Researcher: This site on a bacterial anti-sigma factor antagonist mixes hydrophobic side chains with arginines and other polar groups, largely on helices. How can an antibody Fv cover the greasy parts without burying charges unpaired?

Target: MDTQIRTEQGIDIITLHGHLDTRSSPAVQAAVLPRVTAKGKMILDLREVSYMSSAGLRVLLSLYRHTSNQQGALVLVGVSEEIRDTMEITGFWNFFTACASMDEALRILGSESA

Starting design: VH: EVKLHQSGAELVNPGASVKISCKAPGYTHRLQFLEWVKQRPGHGLEWIGEIYINISFANYNEKFKDKATFTADTSSNTAYMQLSSLTSDDSAVYYCAKYFDGYWGQGTTVTVSS VL: DIELTQSPSSMYASLGERVTITCKASQDIYNYLNWFQQKPGKSPKTLIYHTDKLEDGVPSRFSGSGSGQDYSLIISSLEFEDMGIYYCLQAYGDTSTFGGGTKLELK

Co-folded model of the target and the binder:
């Protein structure tokens, strides 16, 4: 698992590469949770994430919870069909904002000025 | 102000089970998180775990995973905690809470008779 | 498991005094620390979330600070209604841990 962090237009972009599983989840959590801020905007770029276990899903839920509690916004980019199916089965999919491209994610968060 | 309303006090025999309810009034389109907390007389607060009311997902403190079971009724926005195989150590006040919203239930006293 | 050590376990203070209660975590918790007040016979009440954010309706004499493993709750000028037990809670990740509590009594 590799994690890259950058900021564009006041939006934190966190890019993950590899598997989001029991082994990688602690490091991913330590990369994403500290960056949640009051009314902050975040993109979690999952285009290079090939697998997500239940441990990975718990990281997403934790990220959702803390983002929501701080009135922030979170967009997921490039969720694979397999990962989407898992999120739909567990009932989580409809609570997340997801899109296929980084450009779309930036437009969503750029138009959300409040 | 949203309030968490818990079921009433319980006097139960050792070895029995008890089920505590926690109702959060109002409507929500967001994923809801509810925490369960134990407080024995003269003791501090202990985190039992949390439940996501909108979906079938619960996260337990390892200490309580064989003692507590969380369920929810999404249509009534009500969470439940069942405590099994009761002993005197289970005699306590049990709270439900939404920490980040600042809401705490009134508490449910469970007394396990000798 | 993330452990929280609250200090002191109990204390006496006079009206108008500045009170500081500390909470030390066994690892970095990235400011995911909350403070609660519990008065005798009452449910806990949220005072502060995310280290330094005051909950609505909480008097401004309460404040929080800290980072990393070290966090503090400060009451700038103690009032009679502030007696009770104070708890910290870490909410980093998907598990939570309460501190042992600090009983605050009037001198």
């Amino acid at each position: 698992m590799d994690t890259q962090i950058r900021t564009e237009q006041g939006i934190d972009i966190i890019t993950l590469h590899g598997h989001l599983d029991t082994r990688s989840s602690p490091a991913v959590q330590a990369a994403v949770l500290p960056r949640v801020t009051a009314k902050g905007k975040m993109i979690l770029d999952l285009r290079e994430v090939s697998y997500m276990s239940s441990a990975g899903l718990r990281v997403l839920l934790s990220l959702y919870r803390h983002t929501s509690n701080q009135q922030g916004a979170l967009v997921l980019v490039g969720v694979s069909e397999e990962i989407r199916d898992t999120m739909e089965i567990t009932g989580f999919w409809n609570f997340f904002t997801a899109c296929a491209s980084m450009d779309e994610a930036l437009r969503i968060l750029g138009s959300e000025s409040a | 102000e949203v309030k968490l309303h818990q079921s009433g006090a319980e006097l139960v025999n050792p070895g029995a089970s008890v089920k505590i309810s926690c109702k959060a009034p109002g409507y929500t389109h967001r994923l809801q998180f509810l925490e369960w907390v134990k407080q024995r007389p003269g003791h501090g607060l202990e985190w039992i775990g949390e439940i996501y009311i909108n979906i079938s997902f619960a996260n337990y403190n390892e200490k309580f995973k064989d003692k507590a079971t969380f369920t929810a009724d999404t249509s009534s926005n009500t969470a439940y905690m069942q405590l099994s195989s009761l002993t005197s150590d289970d005699s306590a006040v049990y709270y439900c809470a939404k920490y980040f919203d600042g809401y705490w239930g009134q508490g449910t006293t469970v007394t396990v008779s000798s | 498991d993330i452990e929280l050590t609250q200090s002191p376990s109990s204390m006496y203070a006079s009206l108008g005094e500045r009170v500081t209660i500390t909470c030390k975590a066994s690892q970095d918790i990235y400011n995911y620390l909350n403070w609660f007040q519990q008065k005798p016979g009452k449910s806990p009440k949220t005072l502060i979330y995310h280290t330094d954010k005051l909950e609505d309706g909480v008097p401004s004499r309460f404040s929080g600070s800290g980072s990393g493993q070290d966090y503090s709750l400060i009451i700038s000028s103690l009032e009679f209604e502030d007696m009770g037990i104070y708890y910290c809670l870490q909410a980093y990740g998907d598990t939570s841990t309460f501190g042992g509590g600090t009983k605050l009594e009037l001198k």

Modeller: Structures and outcomes here are computational estimates, and none has been measured. Numbering is sequential along each chain. Initially, heavy-chain CDR-H2 covers target L61, F92 and F95, heavy-chain E35 and E50 form salt bridges with target R65, and the light-chain loops lie around target L33 and H66.

Researcher: What does heavy-chain F100V plus light-chain Y32T do?

Modeller: It ranks level with the start. In CDR-L1, threonine keeps tyrosine's contact with target H66 but loses the packing and hydrogen bond at L33. In CDR-H3, valine still meets target N69 and adds a backbone hydrogen bond to Q71. The pose shifts, so gains may offset losses.

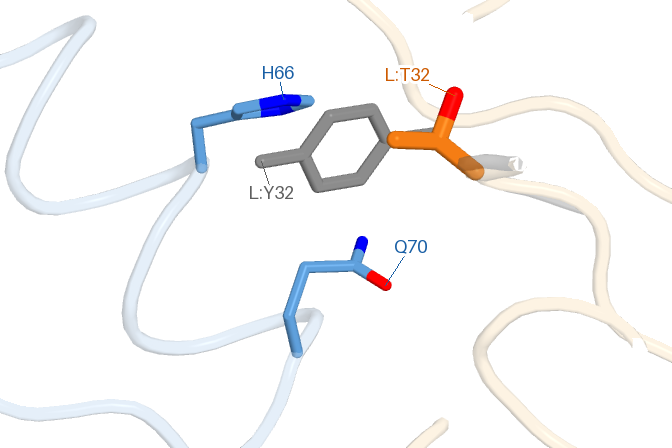
Light-chain Y32T near target H66 and Q70, with the old binder overlaid on the new pose: old side chain gray, new orange, target blue. Only one of the repeated predictions is pictured each time, with dashes for its possible hydrogen bonds; the discussion ignores those that don't recur across predictions.

Researcher: And heavy-chain L31R plus light-chain Y92F?

Modeller: That ranks far worse. The CDR-H1 leucine lay against target Y64 and F95, and the CDR-L3 tyrosine against Q29 and L33. No reliable pose emerges. A charge may suit that aromatic patch poorly, but the replacements cannot be judged separately.

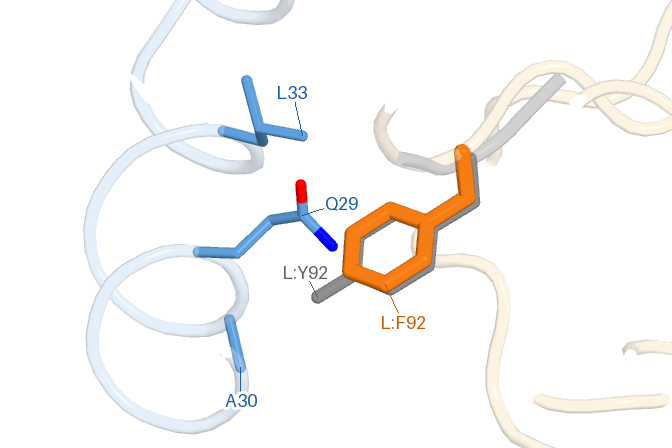
Light-chain Y92F with target Q29, A30 and L33.

Researcher: How about heavy-chain R30P plus light-chain A91T+G93S?

Modeller: The ranking is essentially unchanged. In CDR-H1, proline gives up arginine's hydrogen bond to target S68, and neighbouring L31 loses its contacts. In CDR-L3, T91 keeps the backbone hydrogen bond to target H66, while S93 loses glycine's to S62 and R65. The lost contacts appear replaceable.

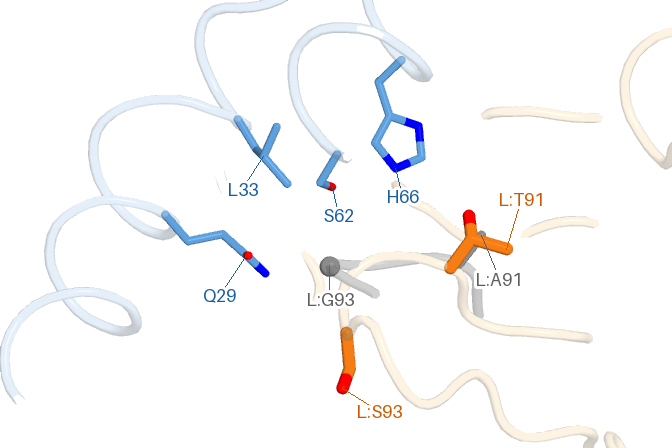
Light-chain A91T+G93S with target Q29, L33, S62 and H66.

Researcher: What about heavy-chain R30Y+L31Q plus light-chain G93W?

Modeller: It underperforms badly in silico, and the complex cannot be placed reliably. Tryptophan may crowd the spot where glycine approached target S62 and R65, though losing leucine beside target Y64 and F95, or arginine beside S68, could also contribute.

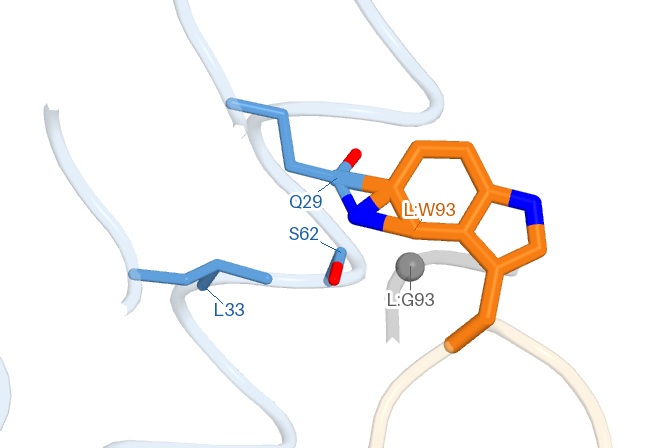
Light-chain G93W with target Q29, L33 and S62.

Researcher: And heavy-chain I55R+F100P plus light-chain Y30E?

Modeller: This ranks far below the start, with no dependable binding mode predicted. Heavy-chain I55 covered target G91 and F92, heavy-chain F100 met N69, and light-chain Y30 rested on P34. Charges at nonpolar contacts are a plausible cause, as is proline reshaping CDR-H3.

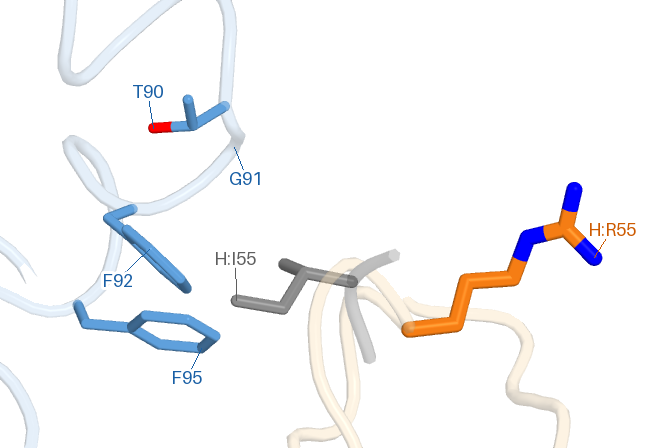
Heavy-chain I55R with target T90, G91, F92 and F95.

Researcher: What comes of heavy-chain I55V+A58P?

Modeller: It outperforms the start in silico and becomes the best design so far. The smaller valine still covers target G91 and F92, and heavy-chain L31 and Y52 now reach F92 too. Position 58 makes no lasting contact before or after, but proline may stiffen CDR-H2. Neither replacement earns the credit alone.

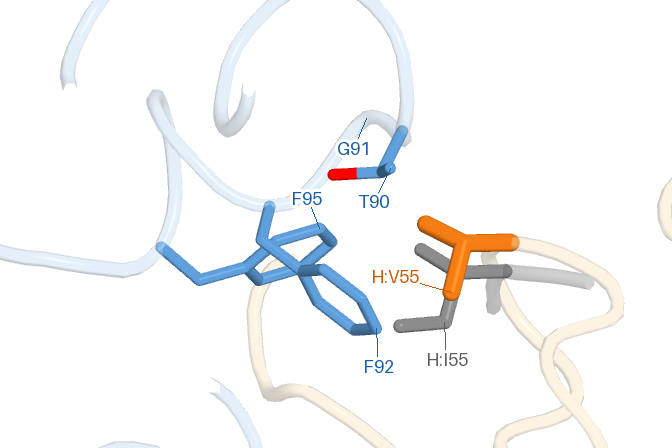
Heavy-chain I55V with target T90, G91, F92 and F95.

Researcher: On that background, what about light-chain K53S+Y92I?

Modeller: It ties, so neither is kept. Position 53 in CDR-L2 stays off the target. Isoleucine at 92 loses target Q29 but retains L33 and a backbone hydrogen bond to H66, suggesting that the ring is optional.

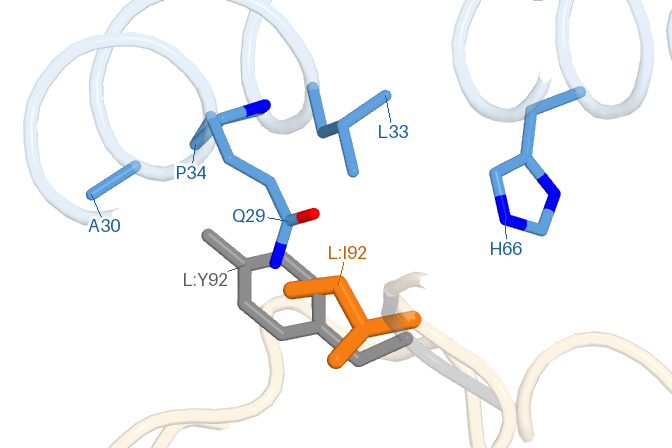
Light-chain Y92I with target Q29, A30, L33, P34 and H66.

Researcher: And heavy-chain Y52F+N54P plus light-chain A91I?

Modeller: This ranks better, and all three carry forward. Heavy-chain F52, lacking the hydroxyl, adds target F95 to L61 and F92, while P54 keeps asparagine's contact with F95. Light-chain I91 adds packing against target H66 to its backbone hydrogen bond. Heavy-chain F33 gains target L61, although heavy-chain L31 loses Y64 and F92. Together, the less polar side chains seem to fit better.

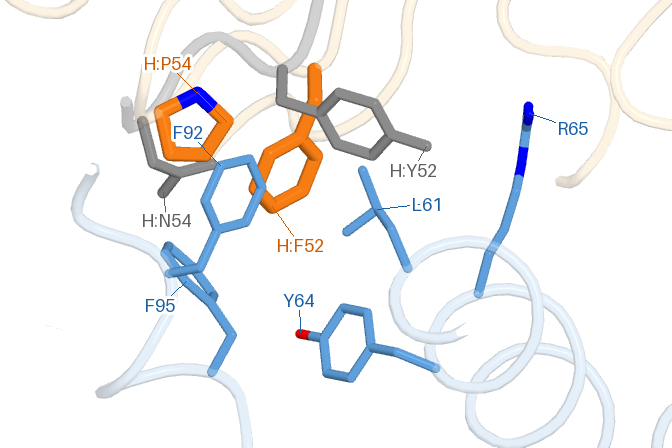
Heavy-chain Y52F+N54P with target L61, Y64, R65, F92 and F95.

Researcher: How does light-chain Y92F+G93S+S96W fare?

Modeller: It matches the best design so far and is set aside. In CDR-L3, F92 extends from target L33 to P34, position 93 still only grazes Q29, and W96 newly brushes R65. These additions bring no net predicted benefit.

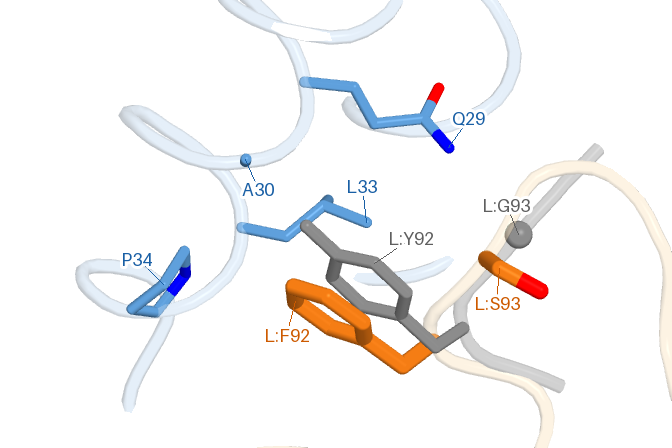
Light-chain Y92F+G93S with target Q29, A30, L33 and P34.

Researcher: What about heavy-chain F57S plus light-chain Y30Q?

Modeller: It ranks much worse. The CDR-H2 phenylalanine spanned target R58, L61 and F92, whereas serine reaches only F92. Glutamine retains tyrosine's contact with target P34, so the missing heavy-chain ring is the likelier cause. A salt bridge gained between light-chain D94 and target R58 does not rescue the design.

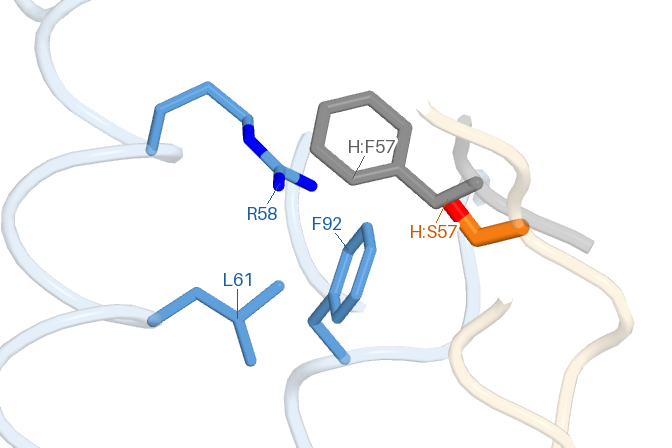
Heavy-chain F57S with target R58, L61 and F92.

Researcher: And heavy-chain E35Q+V55S?

Modeller: The pair underperforms in silico. Neutral glutamine in CDR-H1 loses the salt bridge to target R65. Serine still meets target G91 and F92 and adds a hydrogen bond to the T90 backbone, but offers less hydrophobic surface. Either change could explain the drop.

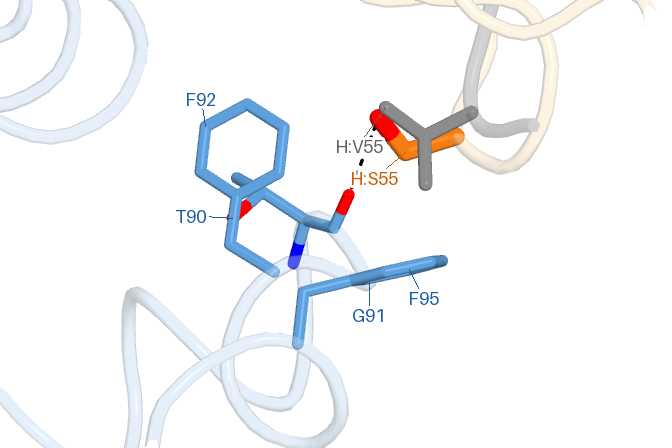
Heavy-chain V55S with target T90, G91, F92 and F95.

Researcher: What happens with heavy-chain F33Y+V55S plus light-chain Y32R?

Modeller: It ranks far worse. Heavy-chain Y33 keeps target R65 but loses L61, and S55 keeps F92 but loses G91. Light-chain R32 still meets target H66 and hydrogen-bonds to the L33 backbone, yet no longer packs against that leucine. All three add polarity, probably eroding the hydrophobic fit.

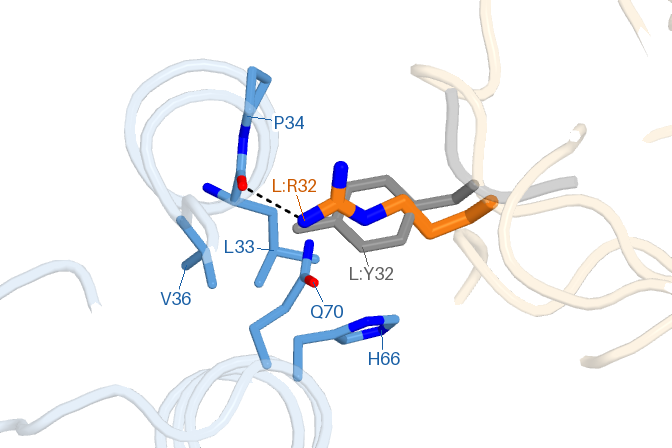
Light-chain Y32R with target L33, P34, V36, H66 and Q70.

Researcher: How about heavy-chain F57W plus light-chain I91F?

Modeller: The ranking holds steady, and neither is adopted. Tryptophan adds target S54 and L57 to phenylalanine's contacts, while light-chain F91 engages target H66 as isoleucine did. There seems to be room for bulk, but no reward.

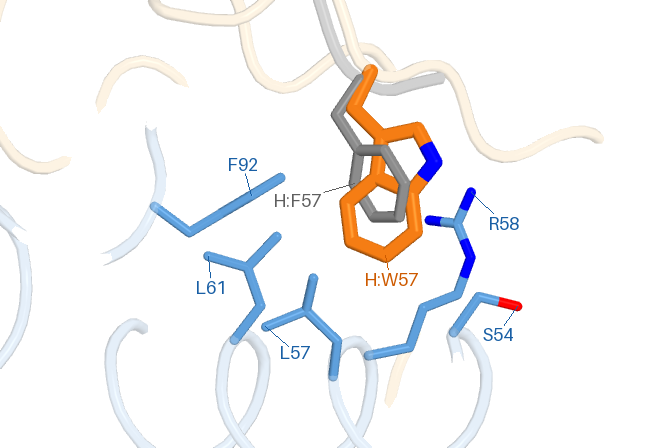
Heavy-chain F57W with target S54, L57, R58, L61 and F92.

Researcher: And heavy-chain D101P plus light-chain Y92F?

Modeller: This outperforms the best design so far in silico and takes its place. Light-chain F92 keeps target L33, adds P34 and makes a backbone hydrogen bond to Q29. Heavy-chain position 101 in CDR-H3 stays off the target, while neighbouring F100 loses its packing against target R65, H66 and N69. Proline may act through loop shape. Y92F appeared earlier without a gain, so it cannot be credited alone.

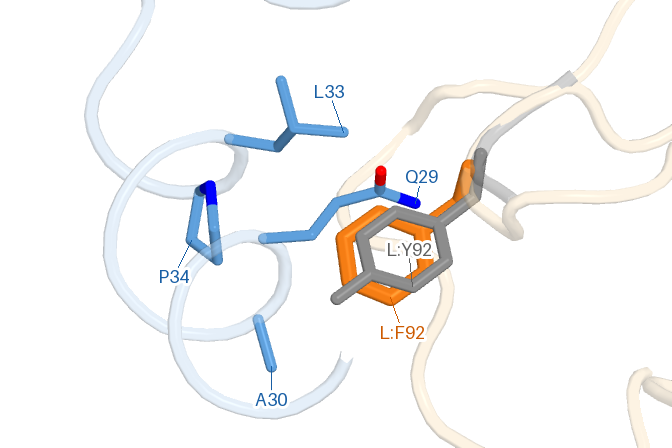
Light-chain Y92F with target Q29, A30, L33 and P34.

Researcher: What does heavy-chain Y99D plus light-chain D94E do?

Modeller: It ranks about the same. Heavy-chain position 99 trades a faint contact with target R65 for one with N69. Light-chain E94 skims target S25, P26 and Q29 instead of Q29 and R58. Both look peripheral, and neither is kept.

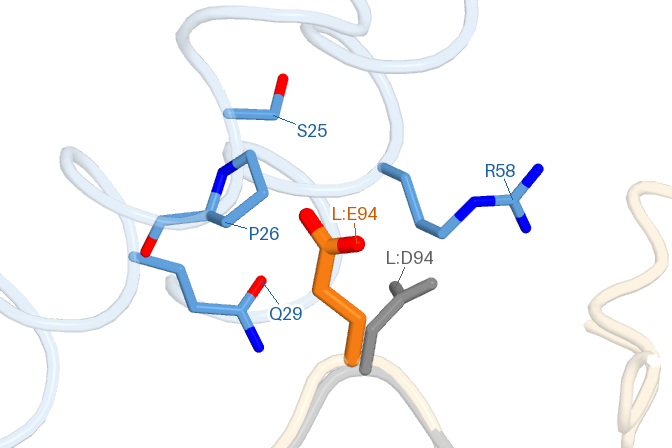
Light-chain D94E with target S25, P26, Q29 and R58.

Researcher: And heavy-chain F57W+F100D plus light-chain I91A?

Modeller: It draws level and is not retained. Heavy-chain W57 exchanges target S54 for L57, and D100 meets target N69 more closely than phenylalanine did. Light-chain A91 only grazes target H66, so isoleucine's packing is either dispensable or compensated.

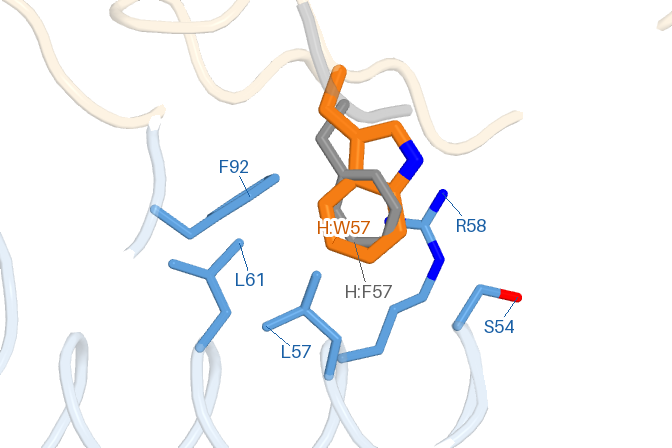
Heavy-chain F57W with target S54, L57, R58, L61 and F92.

Researcher: What about heavy-chain F57L+P58I plus light-chain D94K?

Modeller: That ranks worse. Heavy-chain L57 keeps target R58 and F92 but loses S54 and L61. Heavy-chain I58 preserves proline's backbone hydrogen bond to target R58, while neighbouring N59 loses its contact there. Light-chain K94 drops aspartate's slight contact with that arginine. Reduced coverage at 57 fits the serine result, though loop flexibility or charge reversal may contribute.

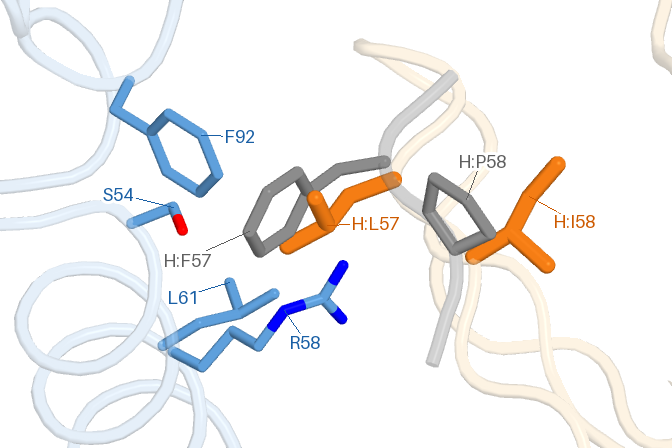
Heavy-chain F57L+P58I with target S54, R58, L61 and F92.

Researcher: And heavy-chain E50T plus light-chain G93N?

Modeller: The ranking scarcely moves. Threonine in CDR-H2 gives up the salt bridge to target R65, perhaps tolerably because heavy-chain E35 remains. Asparagine brushes target L33, S62 and H66 as well as Q29, while light-chain F92 loses its hydrogen bond to Q29. Neither replacement is kept.

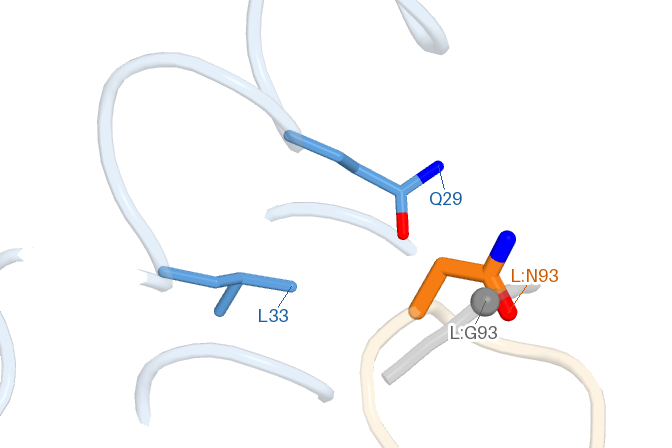
Light-chain G93N with target Q29 and L33.

Researcher: Which design is best overall?

Modeller: The one with heavy-chain Y52F+N54P+I55V+A58P+D101P and light-chain A91I+Y92F. It ranks far better than the start, with a confidently predicted interface.

Final design: VH: EVKLHQSGAELVNPGASVKISCKAPGYTHRLQFLEWVKQRPGHGLEWIGEIFIPVSFPNYNEKFKDKATFTADTSSNTAYMQLSSLTSDDSAVYYCAKYFPGYWGQGTTVTVSS VL: DIELTQSPSSMYASLGERVTITCKASQDIYNYLNWFQQKPGKSPKTLIYHTDKLEDGVPSRFSGSGSGQDYSLIISSLEFEDMGIYYCLQIFGDTSTFGGGTKLELK

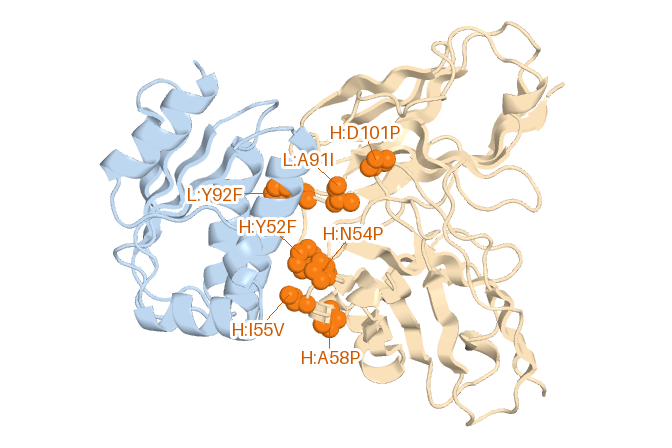
The final complex, target pale blue and binder pale orange, with side chains that differ from the start as orange spheres.

Researcher: So what does this target want from a binder?

Modeller: The predictions favor nonpolar cover for target L61, G91, F92 and F95, supplied by heavy-chain F33, F52, P54, V55 and an aromatic ring at 57. Target R65 pairs with heavy-chain E35 and E50, of which E50 looks more dispensable. Light-chain Y30, Y32, I91 and F92 cover target L33, P34 and H66, with latitude at 91 and 92. Prolines at heavy-chain 58 and 101 accompany gains, possibly by shaping loops.

Because replacements came in groups, the cautions are inferences. The predictions argue against shrinking heavy-chain 57, neutralizing E35, placing polar or charged groups at heavy-chain 31 or 55, and putting charges at light-chain 30 or 32 or tryptophan at light-chain 93.